Q: The target is the ascorbate-specific phosphotransferase enzyme IIA component, and a small two-helix binder is being redesigned against it, each mutant built on the best design so far.
Target sequence: MSLCDLINESNIVISTAENLSVDAALDITCSTLIEQGKVETRYLEAIKAKHKEIGAFYVLAPRIAMPHARPEEGVNEASLQVTVFKHGVDLESEDNGDVFFSVTLAAKDADNHIQTIVALSELFQNEQDIEAIIASESKREIQAILNKY
Starting binder: DEEEEVEEGFSEKERKLLRKLAYAFGRMFYKLEERKNKKNGKKPDLEKVLRKVRKQLRSIIGIFASGEVSDEAIDKKVEKLIEELKKALEKLNQ

Co-folded model of the target and the binder:
């Protein structure tokens, strides 16, 4: 199973918002998943609660975040949301600076969760593809890049 | 057939996945540190790479470990993976 099985234009968000709070940014990162019923609102709330407890654990690297919580905390269907923050968002990461590219991960169980993270790591290692995604103004173009994985 | 061998509260299947995750993070953070060091002419700082892997690996394992797996057991597993990864990264850094 590849990332292209989980991602299409309906779960790609390009945001031009500026000066977002952490909570507002996280709202956006889960917006299509909640709207589509793929996750319940308590999934988003679990991510926010964990952030308040331990900080931006989901910011993995400069410009890149992977918001996530436990499968039992409200995942109805394995899914991903891609969110591009055109102007960046300060998610209060100690070491990584602003986030421009976010992939919200909703997995059905721990095994599926880890396997999906491993797959995403291949994408996150490709600087050219990440820069192309961040620079793009087309959900179709972004999807085409993601379909390579 | 045979039950999967359990070590430190993790099945063999779980241990394989955690190892893949550790190496995935190791490669990612090494690559990012390598890019930074091209700009300033220094070799990647492996301690910084390993610190980042440790942080993320501890976070992910802590989220998914059975409630019966103690924090001490999780920390031990993380450090075992970090030691293995350190050896692999030292070869890349030379």
């Amino acid at each position: 199973m590849s990332l292209c099985d989980l991602i299409n234009e309906s779960n790609i968000v390009i945001s031009t918002a500026e000066n977002l709070s952490v909570d507002a940014a996280l709202d956006i990162t889960c917006s299509t998943l909640i709207e589509q019923g793929k996750v319940e609102t308590r999934y988003l709330e679990a991510i926010k609660a964990k952030h308040k407890e331990i900080g931006a654990f989901y910011v993995l690297a400069p410009r890149i975040a992977m918001p996530h919580a436990r499968p039992e905390e409200g995942v109805n269907e394995a899914s991903l949301q891609v969110t591009v923050f055109k102007h960046g968002v300060d998610l209060e990461s100690e070491d990584n600076g602003d986030v421009f590219f976010s992939v919200t991960l909703a997995a059905k169980d721990a095994d599926n969760h880890i396997q999906t993270i491993v797959a995403l790591s291949e994408l996150f290692q490709n600087e050219q593809d990440i820069e192309a995604i961040i620079a793009s103004e087309s959900k179709r173009e972004i999807q085409a890049i993601l379909n390579k994985y | 057939d045979e039950e999967e061998e359990v070590e430190e509260g993790f099945s063999e299947k779980e241990r394989k996945l955690l190892r893949k995750l550790a190496y995935a993070f190791g490669r990612m953070f090494y690559k990012l540190e390598e890019r930074k060091n091209k700009k300033n002419g220094k070799k990647p700082d492996l301690e910084k790479v390993l610190r980042k892997v440790r942080k993320q690996l501890r976070s992910i394992i802590g989220i998914f470990a059975s409630g019966e797996v103690s924090d001490e057991a999780i920390d031990k597993k993380v450090e075992k993976l970090i030691e293995e990864l350190k050896k692999a990264l030292e070869k890349l850094n030379q």
Structures and effects alike are computed, the effects by comparing how a structure prediction model scores each interface, and nothing here is measured. The first mutant carries two substitutions, L17A in the binder's helix 1 and F64L in its helix 2. How does it fare?

A: The pair is predicted to be helpful, so both are carried forward. L17 touched the target's D111 and I114, and A17 keeps only I114. F64 met just A110 on the target, while L64 reaches P71, A110, H113 and I114. The likely gain is leucine's broader greasy contact at 64, though the two changes were not separated.

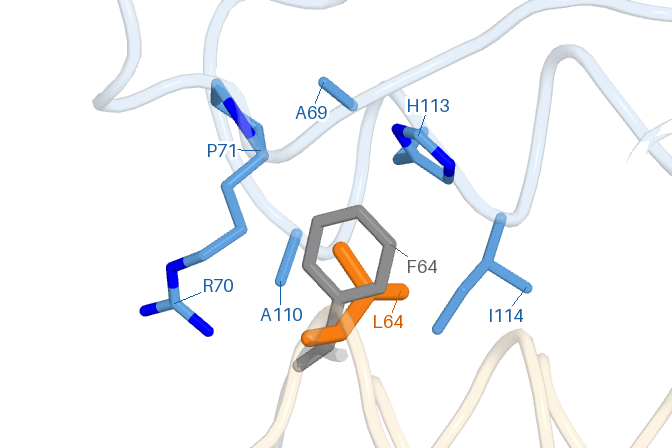
F64L in close-up, with the old side chain gray, the new one orange and the target's A69, R70, P71, A110, H113 and I114 blue. Each close-up shows one of several predicted models, with close polar atoms joined by dashes; only those that persist from model to model count as bonds in the text.

Q: Next come K13T and K31Q, both in helix 1. What happens?

A: This mutant comes out behind in the prediction, and K13 and K31 stay. K13 formed a salt bridge with the target's D111; T13 has no charge to offer and scarcely meets it. K31 hydrogen-bonded to the target's Q125, a bond that Q31 loses. Losing the charge pair probably matters, but the share of each substitution is unknown.

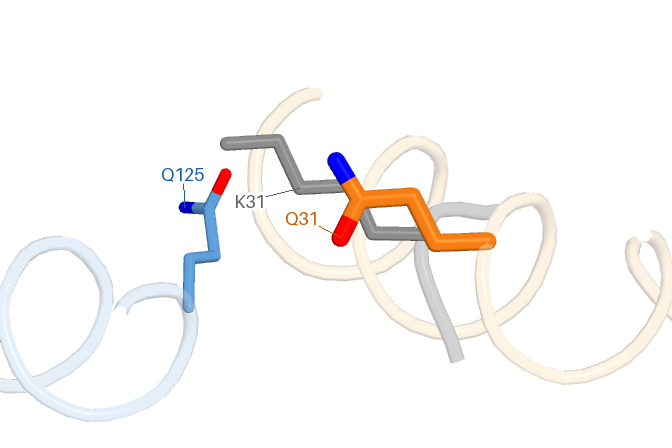
K31Q beside the target's Q125.

Q: Now two neighbours in helix 2 change together, I63D and L64F. Does the mutant hold up?

A: No, it is predicted to be much less likely to bind, and is dropped. I63 lay against the target's F57 and R70, and its backbone hydrogen-bonded to R70. L64 covered P71, A110, H113 and I114. With both replaced, the model can't place the binder with confidence, so there are no new contacts to read. A charged aspartate in a greasy spot is a plausible cause, but this pair alone can't show it.

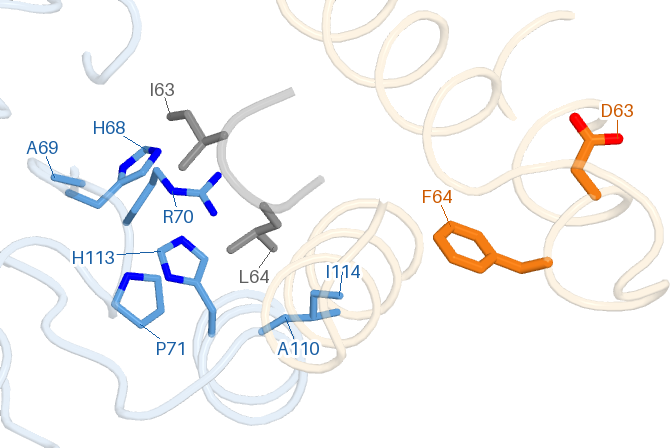
I63D and L64F, laid onto the earlier design's pose, near the target's H68, A69, R70, P71, A110, H113 and I114.

Q: Back in helix 1, K20H and R27L are made together. Help or harm?

A: Harm, and a lot of it: the mutant is predicted to weaken binding strongly, so K20 and R27 remain. H20 actually gains, touching the target's V118 and hydrogen-bonding to E122. But R27 had a salt bridge with E122, and L27 can't form one. The binder's L21 also loses I114 and V118. The missing positive charge at 27 is a reasonable suspect, though not an isolated one.

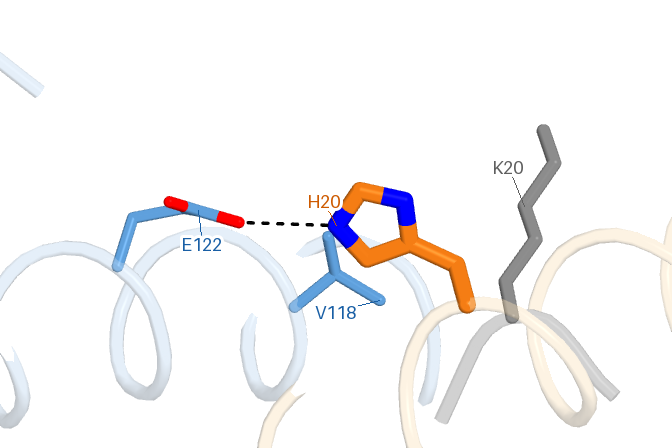
K20H near the target's V118 and E122.

Q: What about I60F with A65E, both in helix 2?

A: The mutant is expected to hurt binding, and neither substitution is kept. I60 sat against the target's I117. F60 turns instead to M66, H68 and L105, and the whole pose shifts. A65's backbone hydrogen bond to R70 disappears, and E65 finds no lasting contact. The larger ring may not fit where isoleucine did, but E65 could share the blame.

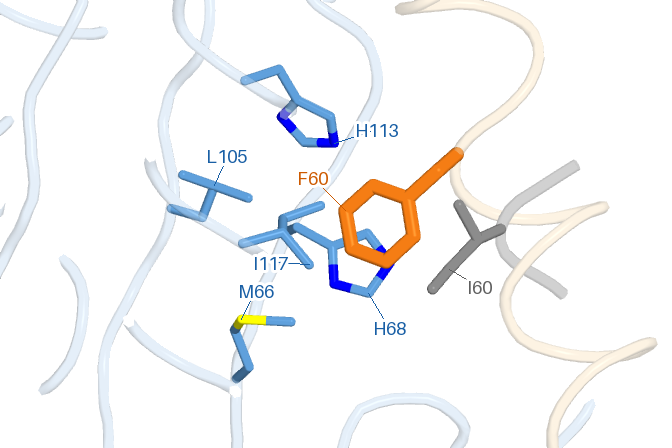
I60F among the target's M66, H68, L105, H113 and I117.

Q: The next mutant combines E14Q in helix 1 with I63G in helix 2. Where does it land?

A: Behind the best design so far in the prediction, so E14 and I63 stay. E14 only grazed the target, and Q14 makes no steady contact. G63 has no side chain to set against F57, and its backbone bond to R70 is gone too. Elsewhere, the binder's R27 loses its salt bridge with E122. The missing greasy side chain at 63 is the likelier problem, by inference.

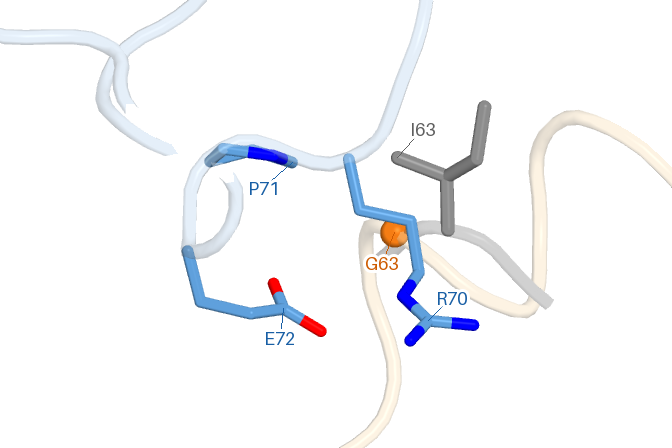
I63G near the target's R70, P71 and E72, with the old binder laid onto the new pose.

Q: Then I63D is tried alone. Is it harmless without a partner?

A: Far from it: by the model, this mutant is much less likely to bind, and I63 is retained. Once more the binder can't be placed confidently, so the contacts with F57 and R70 can't be counted on. This single substitution shows that aspartate at 63 is enough to spoil the prediction. Aspartate's charge probably suits the greasy neighbour F57 poorly; being opposite in charge to R70 doesn't rescue it.

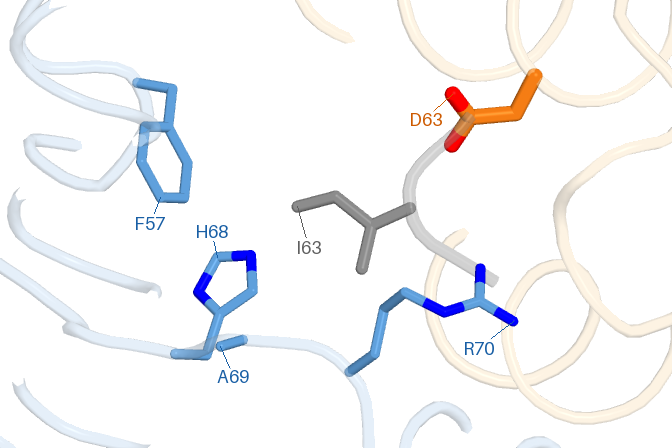
I63D, laid onto the earlier design's pose, near the target's F57, H68, A69 and R70.

Q: Another single substitution, L21A, sits in the middle of helix 1. What does trimming that side chain do?

A: It is predicted to weaken binding, so L21 stays. L21 touched the target's I114, I117 and V118, whereas A21 only skims I114 and V118. Leucine's extra greasy surface is probably what this patch misses. There are knock-on losses as well: the binder's K31 gives up its bond to Q125, and I63 its contact with F57.

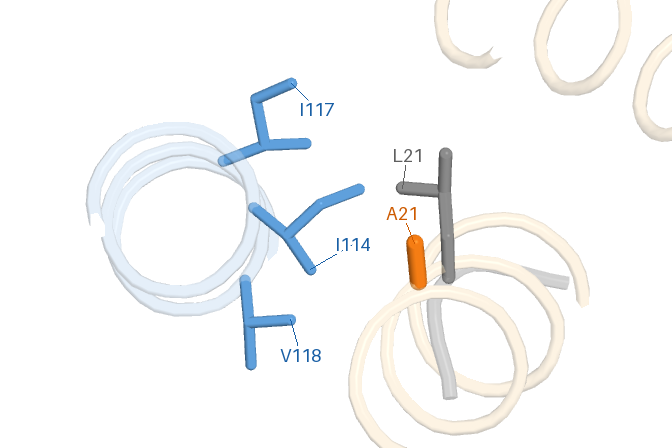
L21A near the target's I114, I117 and V118.

Q: Next, M28F in helix 1 is paired with L64W in helix 2. Do the bigger aromatic side chains pay off?

A: They are expected to hurt badly, and both are rejected. Yet F28 keeps the target's F124 and Q125 and adds A61, while W64 keeps A110, H113 and I114 and loses only P71. The binder's F29 also leaves L60, and A65's backbone bond to R70 goes. These modest losses don't fully explain so large a drop.

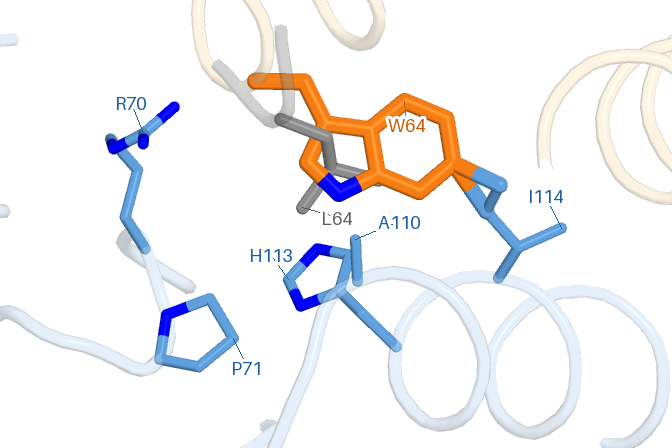
L64W near the target's R70, P71, A110, H113 and I114.

Q: A17I and L64Y come next, one in each helix. Better or worse?

A: Worse in the prediction, so A17 and L64 stand. I17 gains D111 beside I114, which looks favourable. Y64 keeps A110 but loses P71, H113 and I114, gaining a backbone hydrogen bond to R70. The binder's F25 and F29 also lose their contacts with I117 and L60. Tyrosine's polar, bulkier side chain may suit this greasy patch less well, but the pair leaves that open.

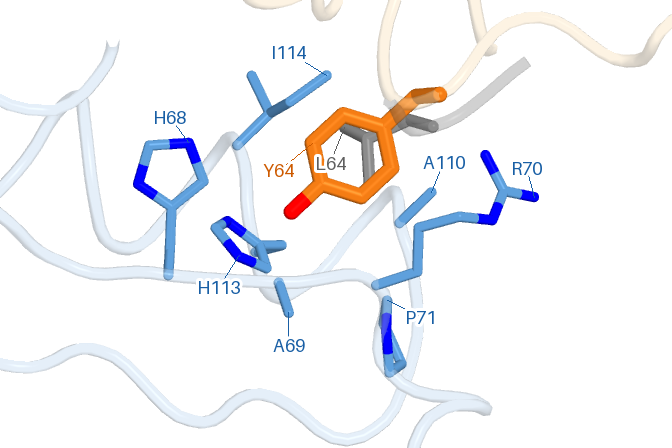
L64Y near the target's H68, A69, R70, P71, A110, H113 and I114.

Q: Position 17 changes again, this time A17L, together with A65S in helix 2. What is the verdict?

A: The mutant comes out ahead in the prediction and becomes the best design so far, with L17 and S65 carried forward. L17 touches the target's D111, I114 and Q115, where A17 had only I114. S65 loses the backbone bond to R70 and makes no steady contact, though the neighbouring S66 now meets R70. The longer greasy side chain at 17 is the likelier source of the gain, but A65S wasn't tested alone.

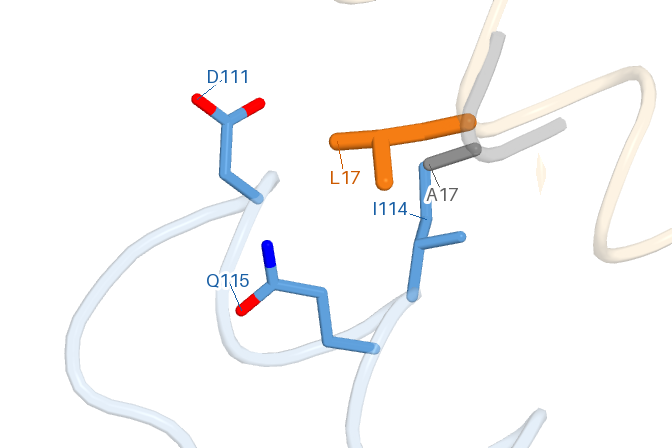
A17L near the target's D111, I114 and Q115.

Q: On that design, F29V and K31Q are made together in helix 1. How do they do?

A: Binding is predicted to be much weaker, and F29 and K31 stay. F29 had only light contact with the target's L60 and A61, and V29 has none that lasts. Q31 again loses the hydrogen bond to Q125. The side chain at 29 is now smaller and no longer aromatic, but these few lost contacts seem too small to account for the size of the fall.

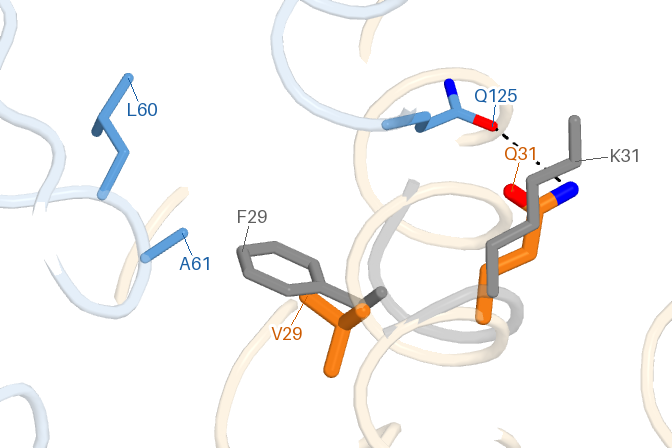
F29V and K31Q near the target's L60, A61 and Q125.

Q: Next is L17A with L64S, one in each helix. Can the interface take it?

A: Not by the model, which makes this mutant far less likely to bind; L17 and L64 remain. A17 merely brushes I114 and V118. S64 gains a hydrogen bond to the target's H113 and stays near I114, but leaves A110. The binder's R27 also loses its salt bridge with E122. Probably too much greasy surface goes at once, since alanine at 17 was tolerated when leucine arrived at 64.

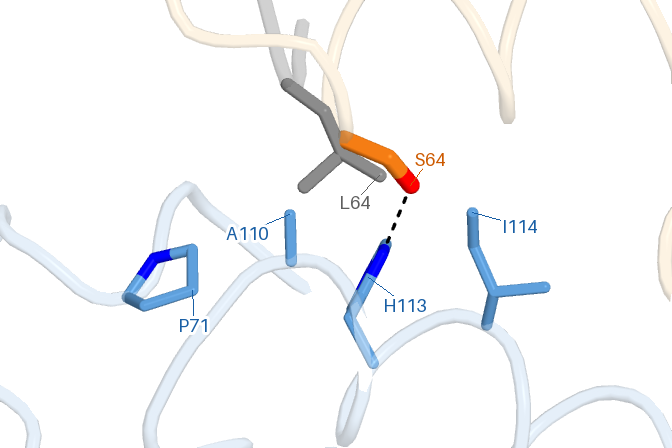
L64S near the target's P71, A110, H113 and I114.

Q: E14S and R35I then change the two ends of the helix 1 contact region. Any effect?

A: A large one, and harmful: the model no longer places the binder with confidence, so E14 and R35 are kept. Both had touched the target only lightly, E14 at D111 and R35 at E127. R35I does remove a positive charge near a negative residue, but such slight contacts don't explain the scale of the loss.

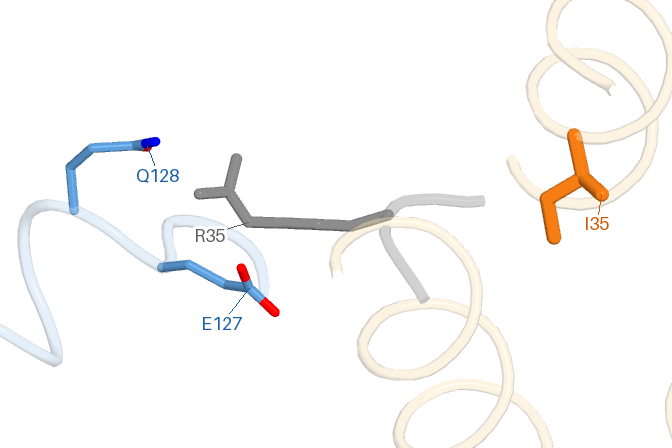
R35I, laid onto the earlier design's pose, near the target's E127 and Q128.

Q: What does R27K do on its own?

A: It is predicted to strengthen binding, and K27 is carried forward. R27 held a salt bridge with the target's E122. K27 keeps it and also lies against Q125. Because this is the only change, the gain belongs to it, and the likely reason is that the positive charge is kept while a contact is added.

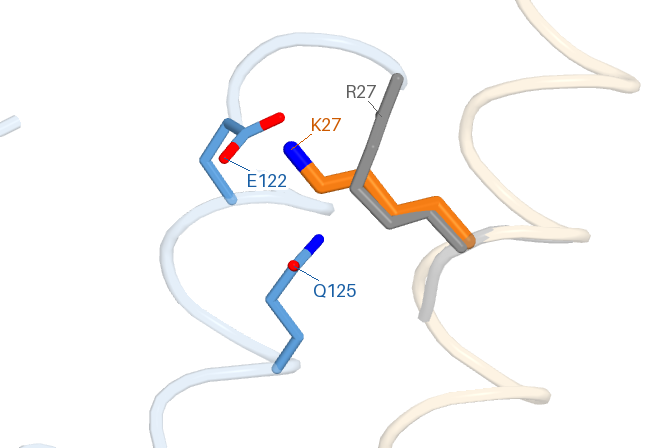
R27K near the target's E122 and Q125.

Q: And M28F with L64F?

A: The prediction puts this mutant far behind, so M28 and L64 stay. F64 touches the same A110, H113 and I114 as leucine did, and F28 swaps S121 for A61. The binder's A24, F29 and K31 lose their contacts with V118, L60 and Q125. The contacts alone don't explain so large a penalty.

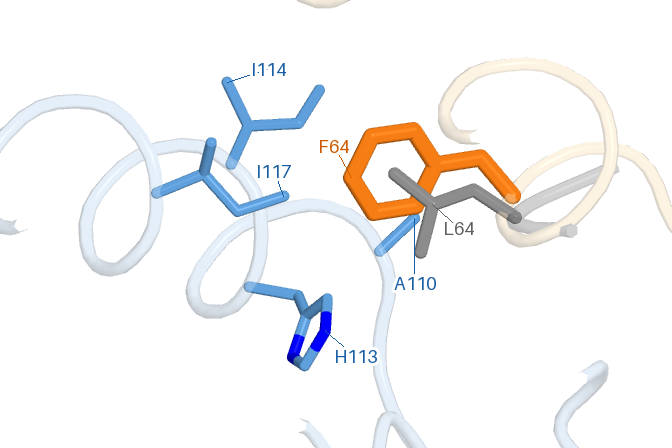
L64F near the target's A110, H113, I114 and I117, with the old binder laid onto the new pose.

Q: Which design is best overall, then?

A: The one with R27K, which is predicted to be far better than the start. It differs there by F64L, A65S and R27K, with L17 back to its original leucine.
Final binder: DEEEEVEEGFSEKERKLLRKLAYAFGKMFYKLEERKNKKNGKKPDLEKVLRKVRKQLRSIIGILSSGEVSDEAIDKKVEKLIEELKKALEKLNQ

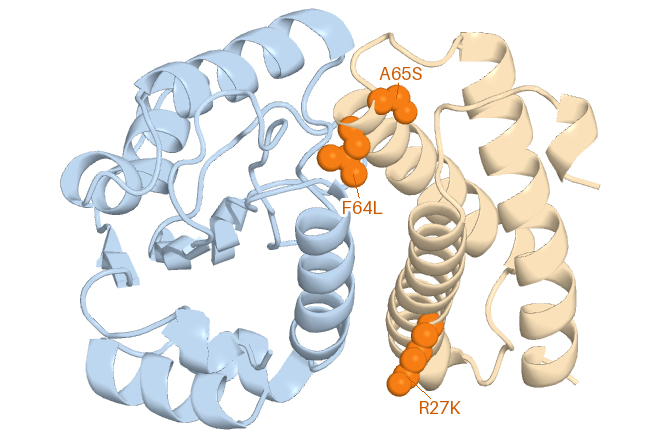
The whole final complex, with the target pale blue, the binder pale orange and the side chains that differ from the start as orange spheres.

Q: So what does this target want from a binder?

A: The predictions favor a greasy stripe along helix 1, with L17, L21, A24, F25 and M28 facing the target's I114, I117, V118 and F124. Leucine at 21 has the clearest support, since trimming it alone hurts. Alanine at 17 appeared in one improved design, so leucine there is a preference rather than a rule.

Around that stripe, positive side chains suit the target's acidic residues: K13 with D111, and K27 with E122. Lysine beats arginine at 27 in a direct test. K31 is worth keeping near Q125, though its replacement was only tried alongside other changes.

On helix 2, I60 meets I117, I63 should stay greasy beside F57, and L64 suits A110, H113 and I114. Avoid aspartate at 63, which fails even alone. Be wary of aromatic residues or serine at 64, and of phenylalanine at 28 or 60, though each of those setbacks came with a second substitution.